Computational trials of a nanobody against the cystatin domain-containing protein of Acrobeloides nanus

The target was the cystatin domain-containing protein from Acrobeloides nanus, and the binder was a nanobody; both are numbered sequentially along the chains shown.

Target: MNKRLYALFLFSVFCWYNIFVSGQCSLPGGICNQDPNSTEFQNVLKLALDEFNTKEQKNCDCLYETISVSNVSSQVVAGLLWRFEAVVAPNCDKGVQPQAYNFTVWIKVNGEAPEITWTPA

Starting nanobody: QVQLVESGGGSVQAGGSLRLSCAASGVTDNIRHMGWFRQAPGKQREFVAAIKVSDGRPYYADSVKGRFTITRDNAKNTMYLQMDSLKPEDTAVYYCNALRRDALDYELQYWGQGTQVTVSS

Predicted structure:
Amino acid sequence: MNKRLYALFLFSVFCWYNIFVSGQCSLPGGICNQDPNSTEFQNVLKLALDEFNTKEQKNCDCLYETISVSNVSSQVVAGLLWRFEAVVAPNCDKGVQPQAYNFTVWIKVNGEAPEITWTPA
Amino acid sequence: QVQLVESGGGSVQAGGSLRLSCAASGVTDNIRHMGWFRQAPGKQREFVAAIKVSDGRPYYADSVKGRFTITRDNAKNTMYLQMDSLKPEDTAVYYCNALRRDALDYELQYWGQGTQVTVSS
């Protein structure tokens, strides 16, 4: 019984290791363009918008939503550093015009909270 | 899954007008926004105008306010951009864009092939 449990654990770890080895960029620190529709980026976008709404929106009834996203890239630097431009606007009529922002999202290797910043584009 | 086809581009003298069309086909349910972006040679793609599908609310970049009008025909799934008082700096390839929310709440983007607009001084 114990030997079969070890085998199951080893197979799980081996499959997990192979899943994490992806060849997006040729060298560490290289910048790679990324598909805005990928699952990986969509999760990053949700994190960025949640943080943006927490900091920039004082009214929970009128959250910012994405009009578009462009220029998505990632860079391997002690985790993944994502960069993208997003055009955002409130989801209600407040007379606020759409505004483009350059977002940076750093997903760290050690499970610390992501670092998320933005500047007007 | 969503196919976008632009038409109506061409050449015009400064002060003239053009009307662009974008027809959407395929999986067109849950399209949240449709919009226009443009890219001049050597420049990044920039936002021009968008329309919120649920209520028809338009958004405009500051550079085109008062000159461009975006509308949508819900029955035909077709978006229009009326461009008046055209300037040489409006010269670009114009891209239709649609943002669709899927069953996983991902915000997926689709792009047309682009249509050339050339404004002579």
């Amino acid at each position: 019984m114990n030997k079969r449990l070890y085998a199951l654990f080893l197979f799980s770890v081996f499959c997990w290791y192979n899943i994490f080895v992806s060849g997006q960029c040729s060298l560490p620190g290289g910048i790679c363009n990324q598909d805005p529709n990928s699952t990986e980026f969509q999760n990053v976008l949700k994190l960025a918008l949640d943080e943006f709404n927490t900091k920039e929106q004082k009214n929970c009834d009128c959250l910012y939503e994405t009009i578009s996203v462009s220029n998505v890239s990632s860079q391997v630097v002690a985790g993944l550093l994502w960069r993208f431009e997003a055009v955002v606007a409130p989801n209600c009529d407040k007379g606020v015009q759409p505004q483009a922002y350059n977002f940076t999202v750093w997903i760290k290797v050690n499970g610390e909270a992501p670092e998320i910043t933005w500047t007007p584009a | 899954q969503v196919q976008l086809v632009e038409s109506g581009g061409g050449s015009v003298q400064a002060g003239g007008s053009l009307r662009l069309s974008c027809a959407a086909s395929g999986v067109t349910d849950n399209i949240r926004h449709m919009g226009w972006f443009r890219q001049a040679p050597g420049k990044q793609r920039e936002f021009v105008a968008a329309i919120k599908v649920s209520d028809g609310r338009p958004y405009y970049a500051d550079s085109v306010k008062g000159r461009f009008t975006i509308t949508r025909d819900n029955a035909k799934n077709t978006m229009y951009l009326q461009m008046d008082s055209l300037k040489p700096e409006d010269t670009a390839v114009y891209y239709c864009n649609a943002l669709r929310r899927d069953a996983l709440d991902y915000e997926l983007q689709y792009w047309g092939q682009g249509t050339q607009v050339t404004v002579s001084s």

The structures were computed, not measured, and each effect on binding is likewise a prediction, drawn from how a structure prediction model judged the interface.

The first trial combined two swaps in and beside CDR2, R57->A and Y59->F. In the starting design, which served as the first parent sequence, the side chain of R57 hydrogen-bonded to the backbone of the target's P90 and C92, while Y59 packed against the target's I67, A89 and P98. Had R57->A and Y59->F been adopted, the target was predicted to be held more weakly, and the parent sequence was kept. The model placed neither A57 nor F59 with confidence. Alanine is too short to replace the hydrogen bonds of arginine, which may account for part of the loss, but the two swaps were not separated.

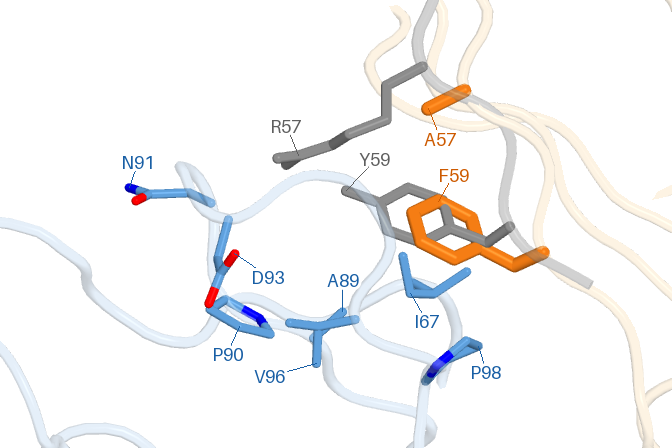
Close-up of R57->A and Y59->F near the target's I67, A89, P90 and P98, with the old side chains in gray, the new ones in orange and the target's residues in blue. Each close-up shows one of several predicted models, with close polar atoms joined by dashes; the description keeps to bonds found in a majority of the models.

The second trial returned to the same CDR2 arginine with a single swap, R57->L, again replacing the side chain that hydrogen-bonded to the backbone of P90 and C92. For R57->L, predicted binding held about level, and the swap was not carried forward. L57 packed against the target's K94 instead. Elsewhere, the binder's F37 gained packing on the target's V87 and its D62 on Q97, whereas its K52 lost a salt bridge with E65. The new packing may have offset the lost polar contacts.

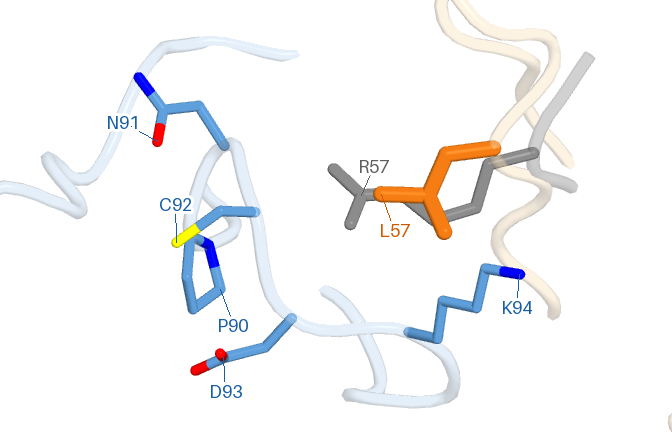
Close-up of R57->L beside the target's P90, C92 and K94.

The third trial made the swap R32->P in CDR1. In the parent sequence, R32 made only marginal contact with the target's E65. The R32->P variant was predicted to bind about as well as the parent sequence, which was retained. P32 made no lasting contact with the target. Since the arginine had contributed so little in this model, there was probably little to lose.

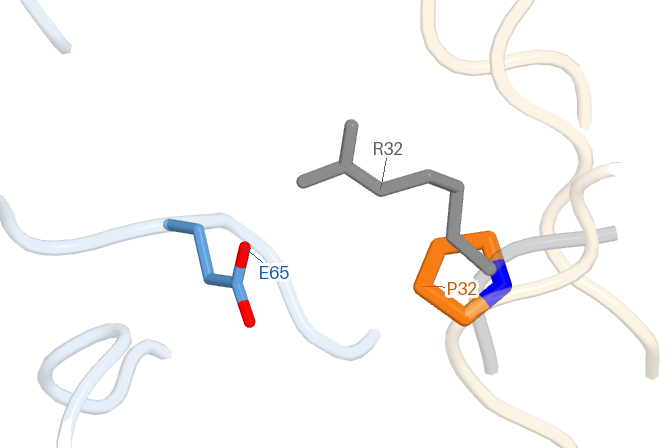
Close-up of R32->P near the target's E65.

The fourth trial made the swap Q109->T, towards the end of CDR3. Q109 hydrogen-bonded through its backbone to the target's N37 and through its side chain to the backbone of V69, and it packed on S68 and V69. The complex formed with Q109->T was predicted to be tighter than that of the parent sequence, and T109 was carried forward. T109 kept the backbone hydrogen bond to N37 and packed on the target's P36, but gave up its contacts with S68 and V69. The binder's L99 gained packing on I67, while its E107 lost a hydrogen bond to T66. The smaller threonine may fit better beside P36, although the contacts alone do not fully explain the gain.

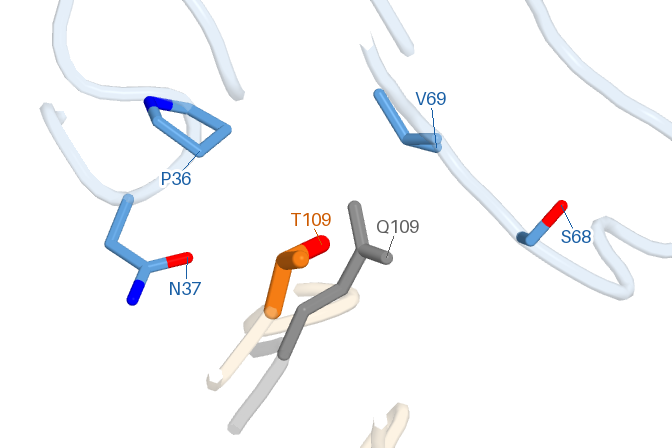
Close-up of Q109->T near the target's P36, N37, S68 and V69.

The fifth trial combined L99->Y and L104->E, both in CDR3. L99 packed on the target's T66, I67 and S68, and L104 hydrogen-bonded through its backbone to K46. With L99->Y and L104->E in place, the target was predicted to be held far more weakly, so the parent sequence stood. Neither new side chain was placed with confidence. A charged glutamate in place of a nonpolar leucine may have unsettled the loop, but the trial could not show which swap did the harm.

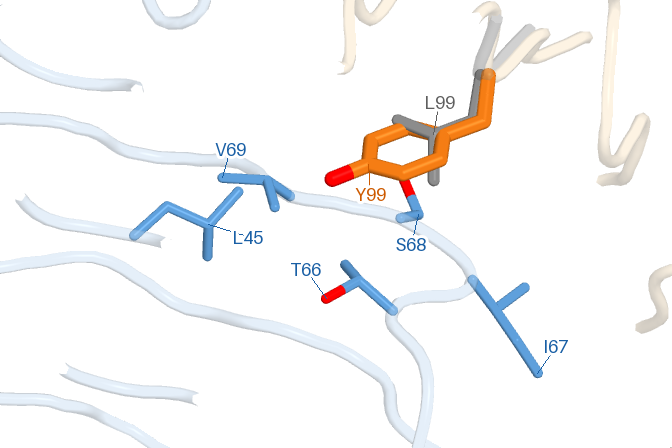
Close-up of L99->Y near the target's T66, I67 and S68.

The sixth trial combined E107->Q and L108->Y, neighbours in CDR3. E107 hydrogen-bonded through its backbone to the target's Q42, and L108 packed on N37. For E107->Q with L108->Y, predicted binding worsened, and neither swap was kept. Both of those contacts survived, and the only loss seen was the packing of the binder's L99 on I67. The larger aromatic ring at position 108 may have strained the loop, though the contacts do not settle the matter.

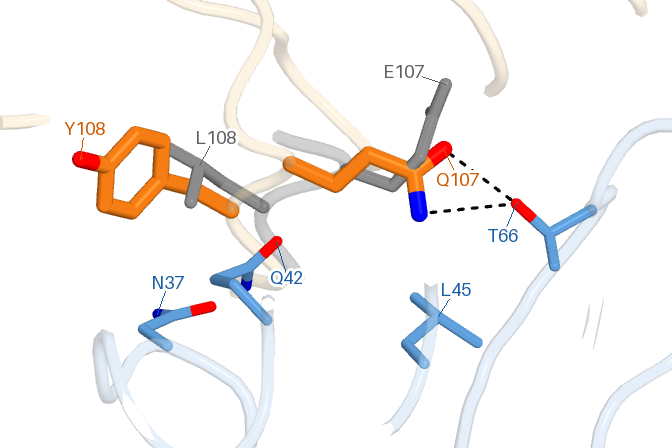
Close-up of E107->Q and L108->Y near the target's N37 and Q42.

The seventh trial paired Y106->M with L108->Y. Y106, also in CDR3, packed on the target's Q42 and K46, and L108 packed on N37. The variant with Y106->M and L108->Y was predicted to bind less well than the parent sequence, which was retained. M106 still packed on Q42 but no longer on K46, while Y108 kept its contact with N37. The binder's framework residues F37 and F47 gained packing on V87 and P98 respectively, evidently without making up the difference. A nonpolar methionine may be a poor partner for the charged K46, but position 108 had changed as well.

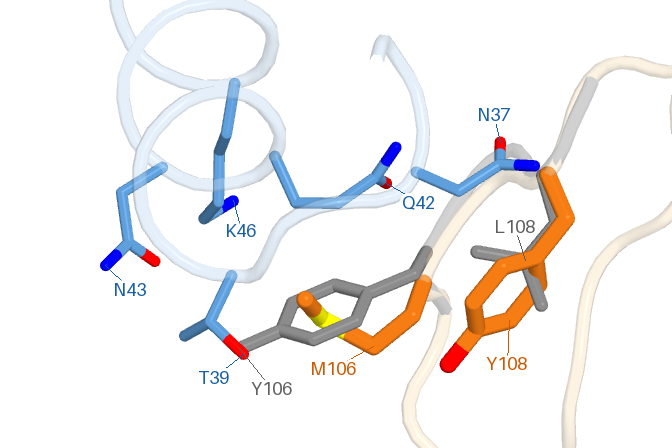
Close-up of Y106->M and L108->Y near the target's N37, Q42 and K46.

The eighth trial combined L99->E and L108->F. L99 packed on the target's T66, I67 and S68, and L108 on N37. The complex formed with L99->E and L108->F was predicted to be much looser than that of the parent sequence, and both swaps were dropped. E99 packed on S68 and hydrogen-bonded to the backbone of V69, F108 stayed on N37, and the binder's E107 gained a hydrogen bond to T66. Despite these contacts, a negative charge at position 99 may be unwelcome in a region that includes the target's acidic E65.

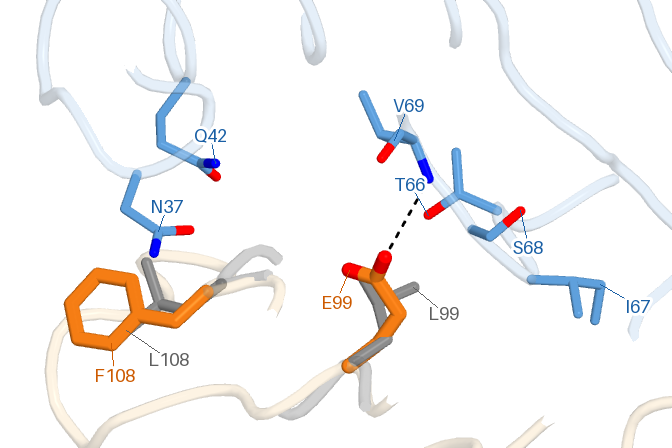
Close-up of L99->E and L108->F near the target's N37, I67, S68 and V69.

The ninth trial combined D105->N and Y106->V. D105 came only marginally near the target's K46, and Y106 packed on Q42 and K46. Had D105->N and Y106->V been adopted, the target was predicted to be held far more weakly, and the parent sequence was kept. Neither new side chain was confidently placed. The pair removed a negative charge and introduced a small nonpolar side chain close to the positively charged K46, and either change may have contributed.

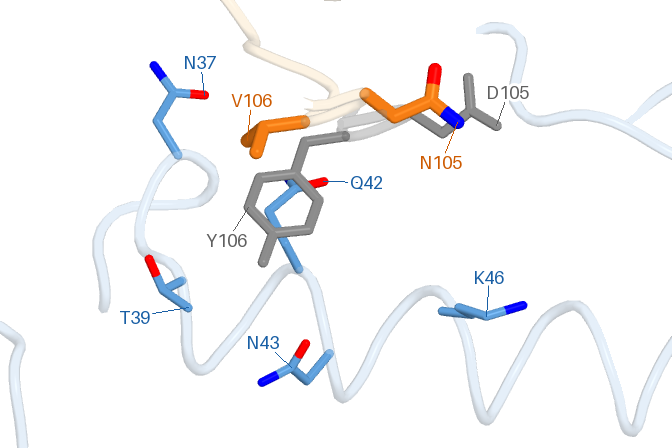
Close-up of D105->N and Y106->V near the target's Q42 and K46.

The tenth trial combined H33->R in CDR1 with R57->K in CDR2. H33 hydrogen-bonded to the target's E65 and to the backbone of T66, and packed on E65 and I67; R57 now made only marginal contact with P90, C92 and D93. For H33->R with R57->K, predicted binding worsened greatly, and neither swap was carried forward. The model was unsure where either new side chain lay. Arginine's charge should suit E65, so its greater size may have been the difficulty at position 33, but this remains a guess.

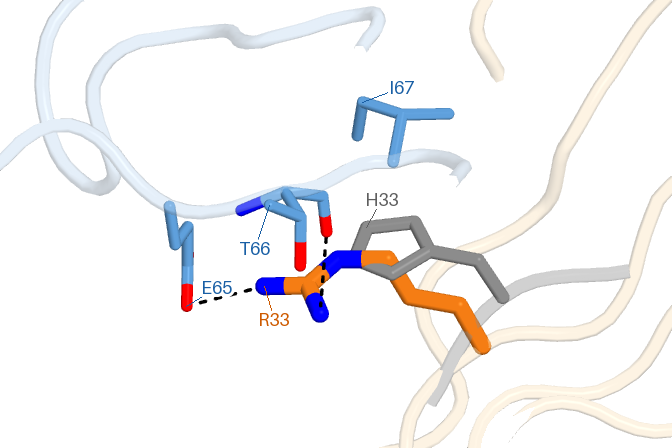
Close-up of H33->R near the target's E65, T66 and I67.

The eleventh trial tested D105->E alone, at the CDR3 position that only grazed the target's K46. The D105->E variant was predicted to bind on a par with the parent sequence, which remained in place. E105 made no steady contact with the target, while the binder's Y106 gained packing on T39. The swap preserved the negative charge, which may be why so little changed.

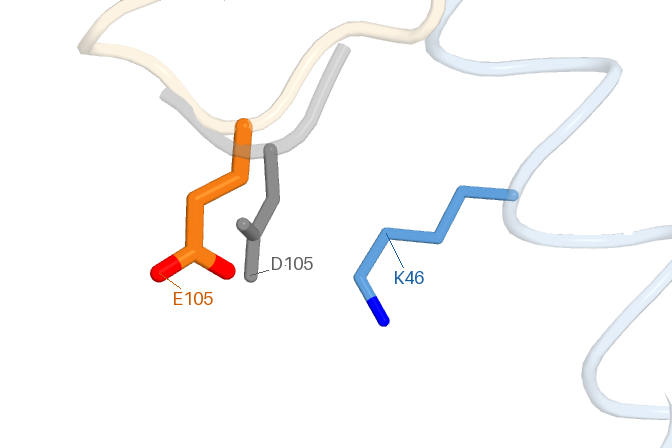
Close-up of D105->E near the target's K46.

The twelfth trial combined H33->L with Y110->H, at the end of CDR3. H33 made the hydrogen bonds and packing with E65, T66 and I67 already described, and Y110 only skimmed the target's N37. The complex formed with H33->L and Y110->H was predicted to be looser than that of the parent sequence, and both swaps were set aside. L33 packed on I67 alone, and H110 made no steady contact. The binder's R32 gained a hydrogen bond to the backbone of T66, and its F47 gained packing on I67. Leucine's side chain cannot form a hydrogen bond with E65, which is a likely part of the loss.

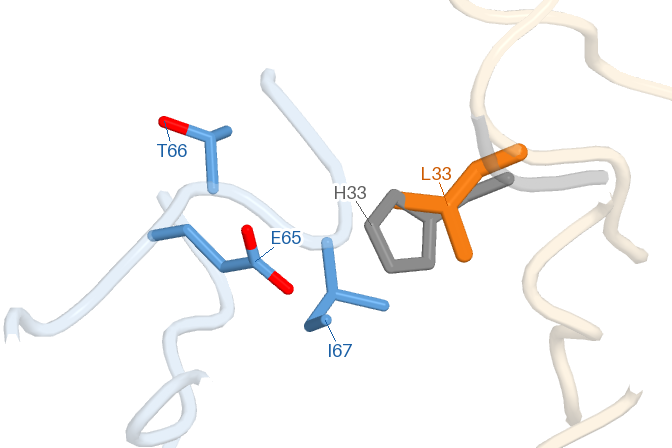
Close-up of H33->L near the target's E65, T66 and I67.

The thirteenth trial made the single swap L99->R, again replacing the leucine that packed on the target's T66, I67 and S68. Had L99->R been adopted, the target was predicted to be held about equally tightly, and L99 was retained. R99 hydrogen-bonded to T66 and packed on S68 and V69. The new hydrogen bond may have compensated for the lost packing on I67.

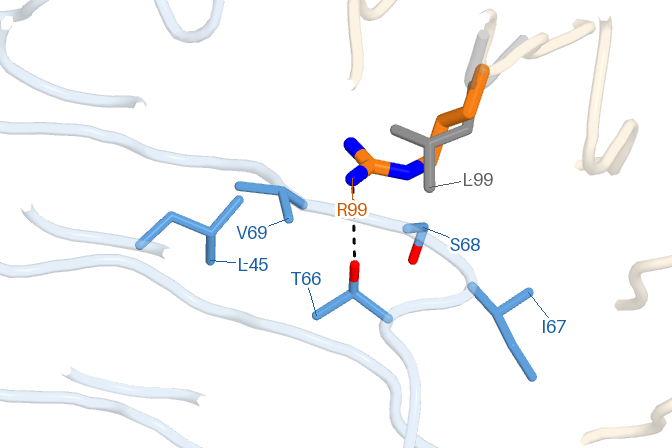
Close-up of L99->R near the target's T66, I67, S68 and V69.

The fourteenth trial combined R101->V and Y106->N in CDR3. R101 made no steady contact with the target, and Y106 packed on Q42 and K46. For R101->V with Y106->N, predicted binding improved, and both swaps entered the parent sequence. V101 still made no steady contact, whereas N106 packed on Q42 and hydrogen-bonded to K46. The binder's R32 and E107 gained hydrogen bonds, to the backbone of T66 and to T66 respectively, while its L99 lost packing on I67. The polar asparagine may suit K46 well, but a contribution from V101 cannot be excluded.

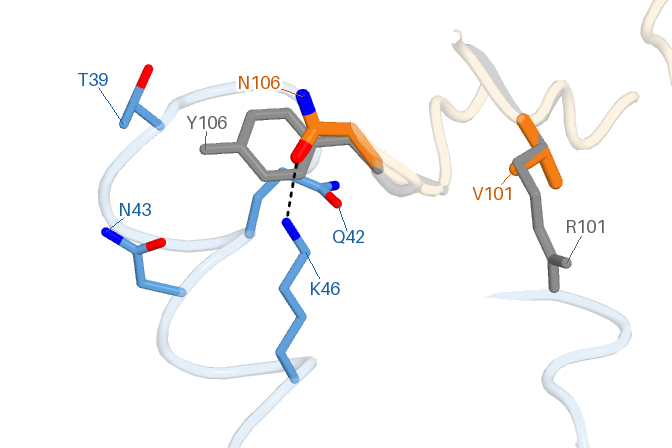
Close-up of R101->V and Y106->N near the target's Q42 and K46.

The fifteenth trial made the swap R32->F in CDR1. In the new parent sequence, R32 packed on the target's E65, formed a salt bridge with it and hydrogen-bonded to the backbone of T66. The R32->F variant was predicted to bind less well than the parent sequence, which was kept. F32 made no steady contact with the target, although the binder's L99 gained packing on S68. An uncharged phenylalanine cannot form the salt bridge with E65, which probably explains much of the loss.

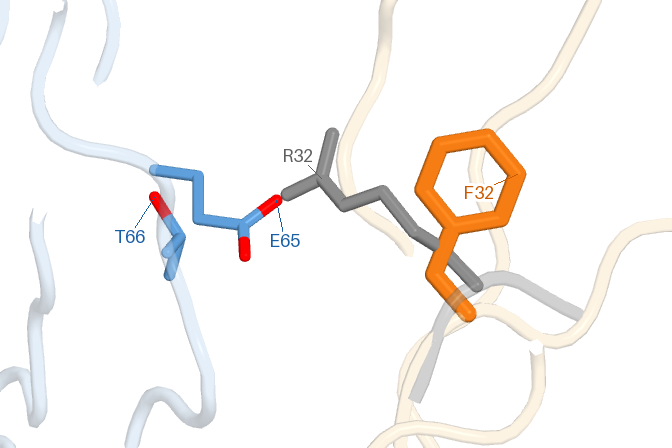
Close-up of R32->F near the target's E65 and T66.

The overall best design was therefore the parent sequence from the fourteenth trial, carrying Q109->T, R101->V and Y106->N. It was predicted to bind far better than the starting design, with moderate confidence in its modelled interface.

Final nanobody: QVQLVESGGGSVQAGGSLRLSCAASGVTDNIRHMGWFRQAPGKQREFVAAIKVSDGRPYYADSVKGRFTITRDNAKNTMYLQMDSLKPEDTAVYYCNALRVDALDNELTYWGQGTQVTVSS

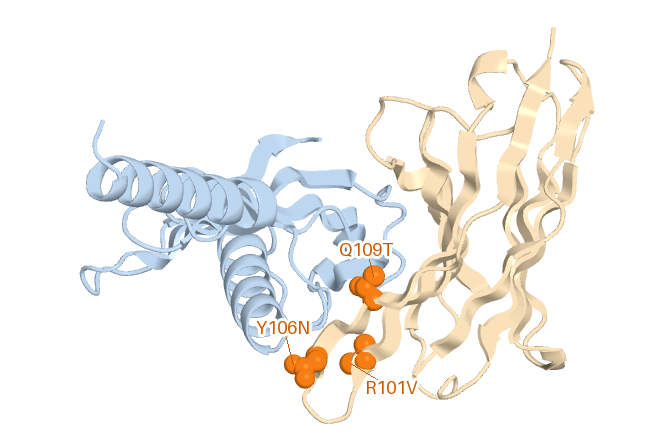
The whole final complex, with the target in pale blue, the binder in pale orange and the side chains that differ from the start shown as orange spheres.

Taken together, the predictions favored a binder that met the target's acidic E65 with basic or hydrogen-bonding side chains. K52 and R32 filled this role in the final model, although R32 mattered only once it was engaged, since proline had been tolerated there earlier. H33 appeared worth keeping, as both replacements accompanied losses, though always alongside a second swap. Beside T66 and I67, position 99 accepted leucine or arginine, while glutamate and tyrosine appeared only in much weaker pairs and are best avoided. Near Q42 and K46, position 106 seemed to want a polar side chain able to hydrogen-bond, such as asparagine, rather than methionine or valine, and a negative charge at position 105 seemed prudent. At the edge formed by P36 and N37, the predictions favored a small threonine at position 109 and, less certainly, leucine rather than an aromatic ring at position 108. Around P90, R57 could give way to leucine without predicted cost, but Y59, which packed on I67, A89 and P98, is best left alone until its swap has been tested singly.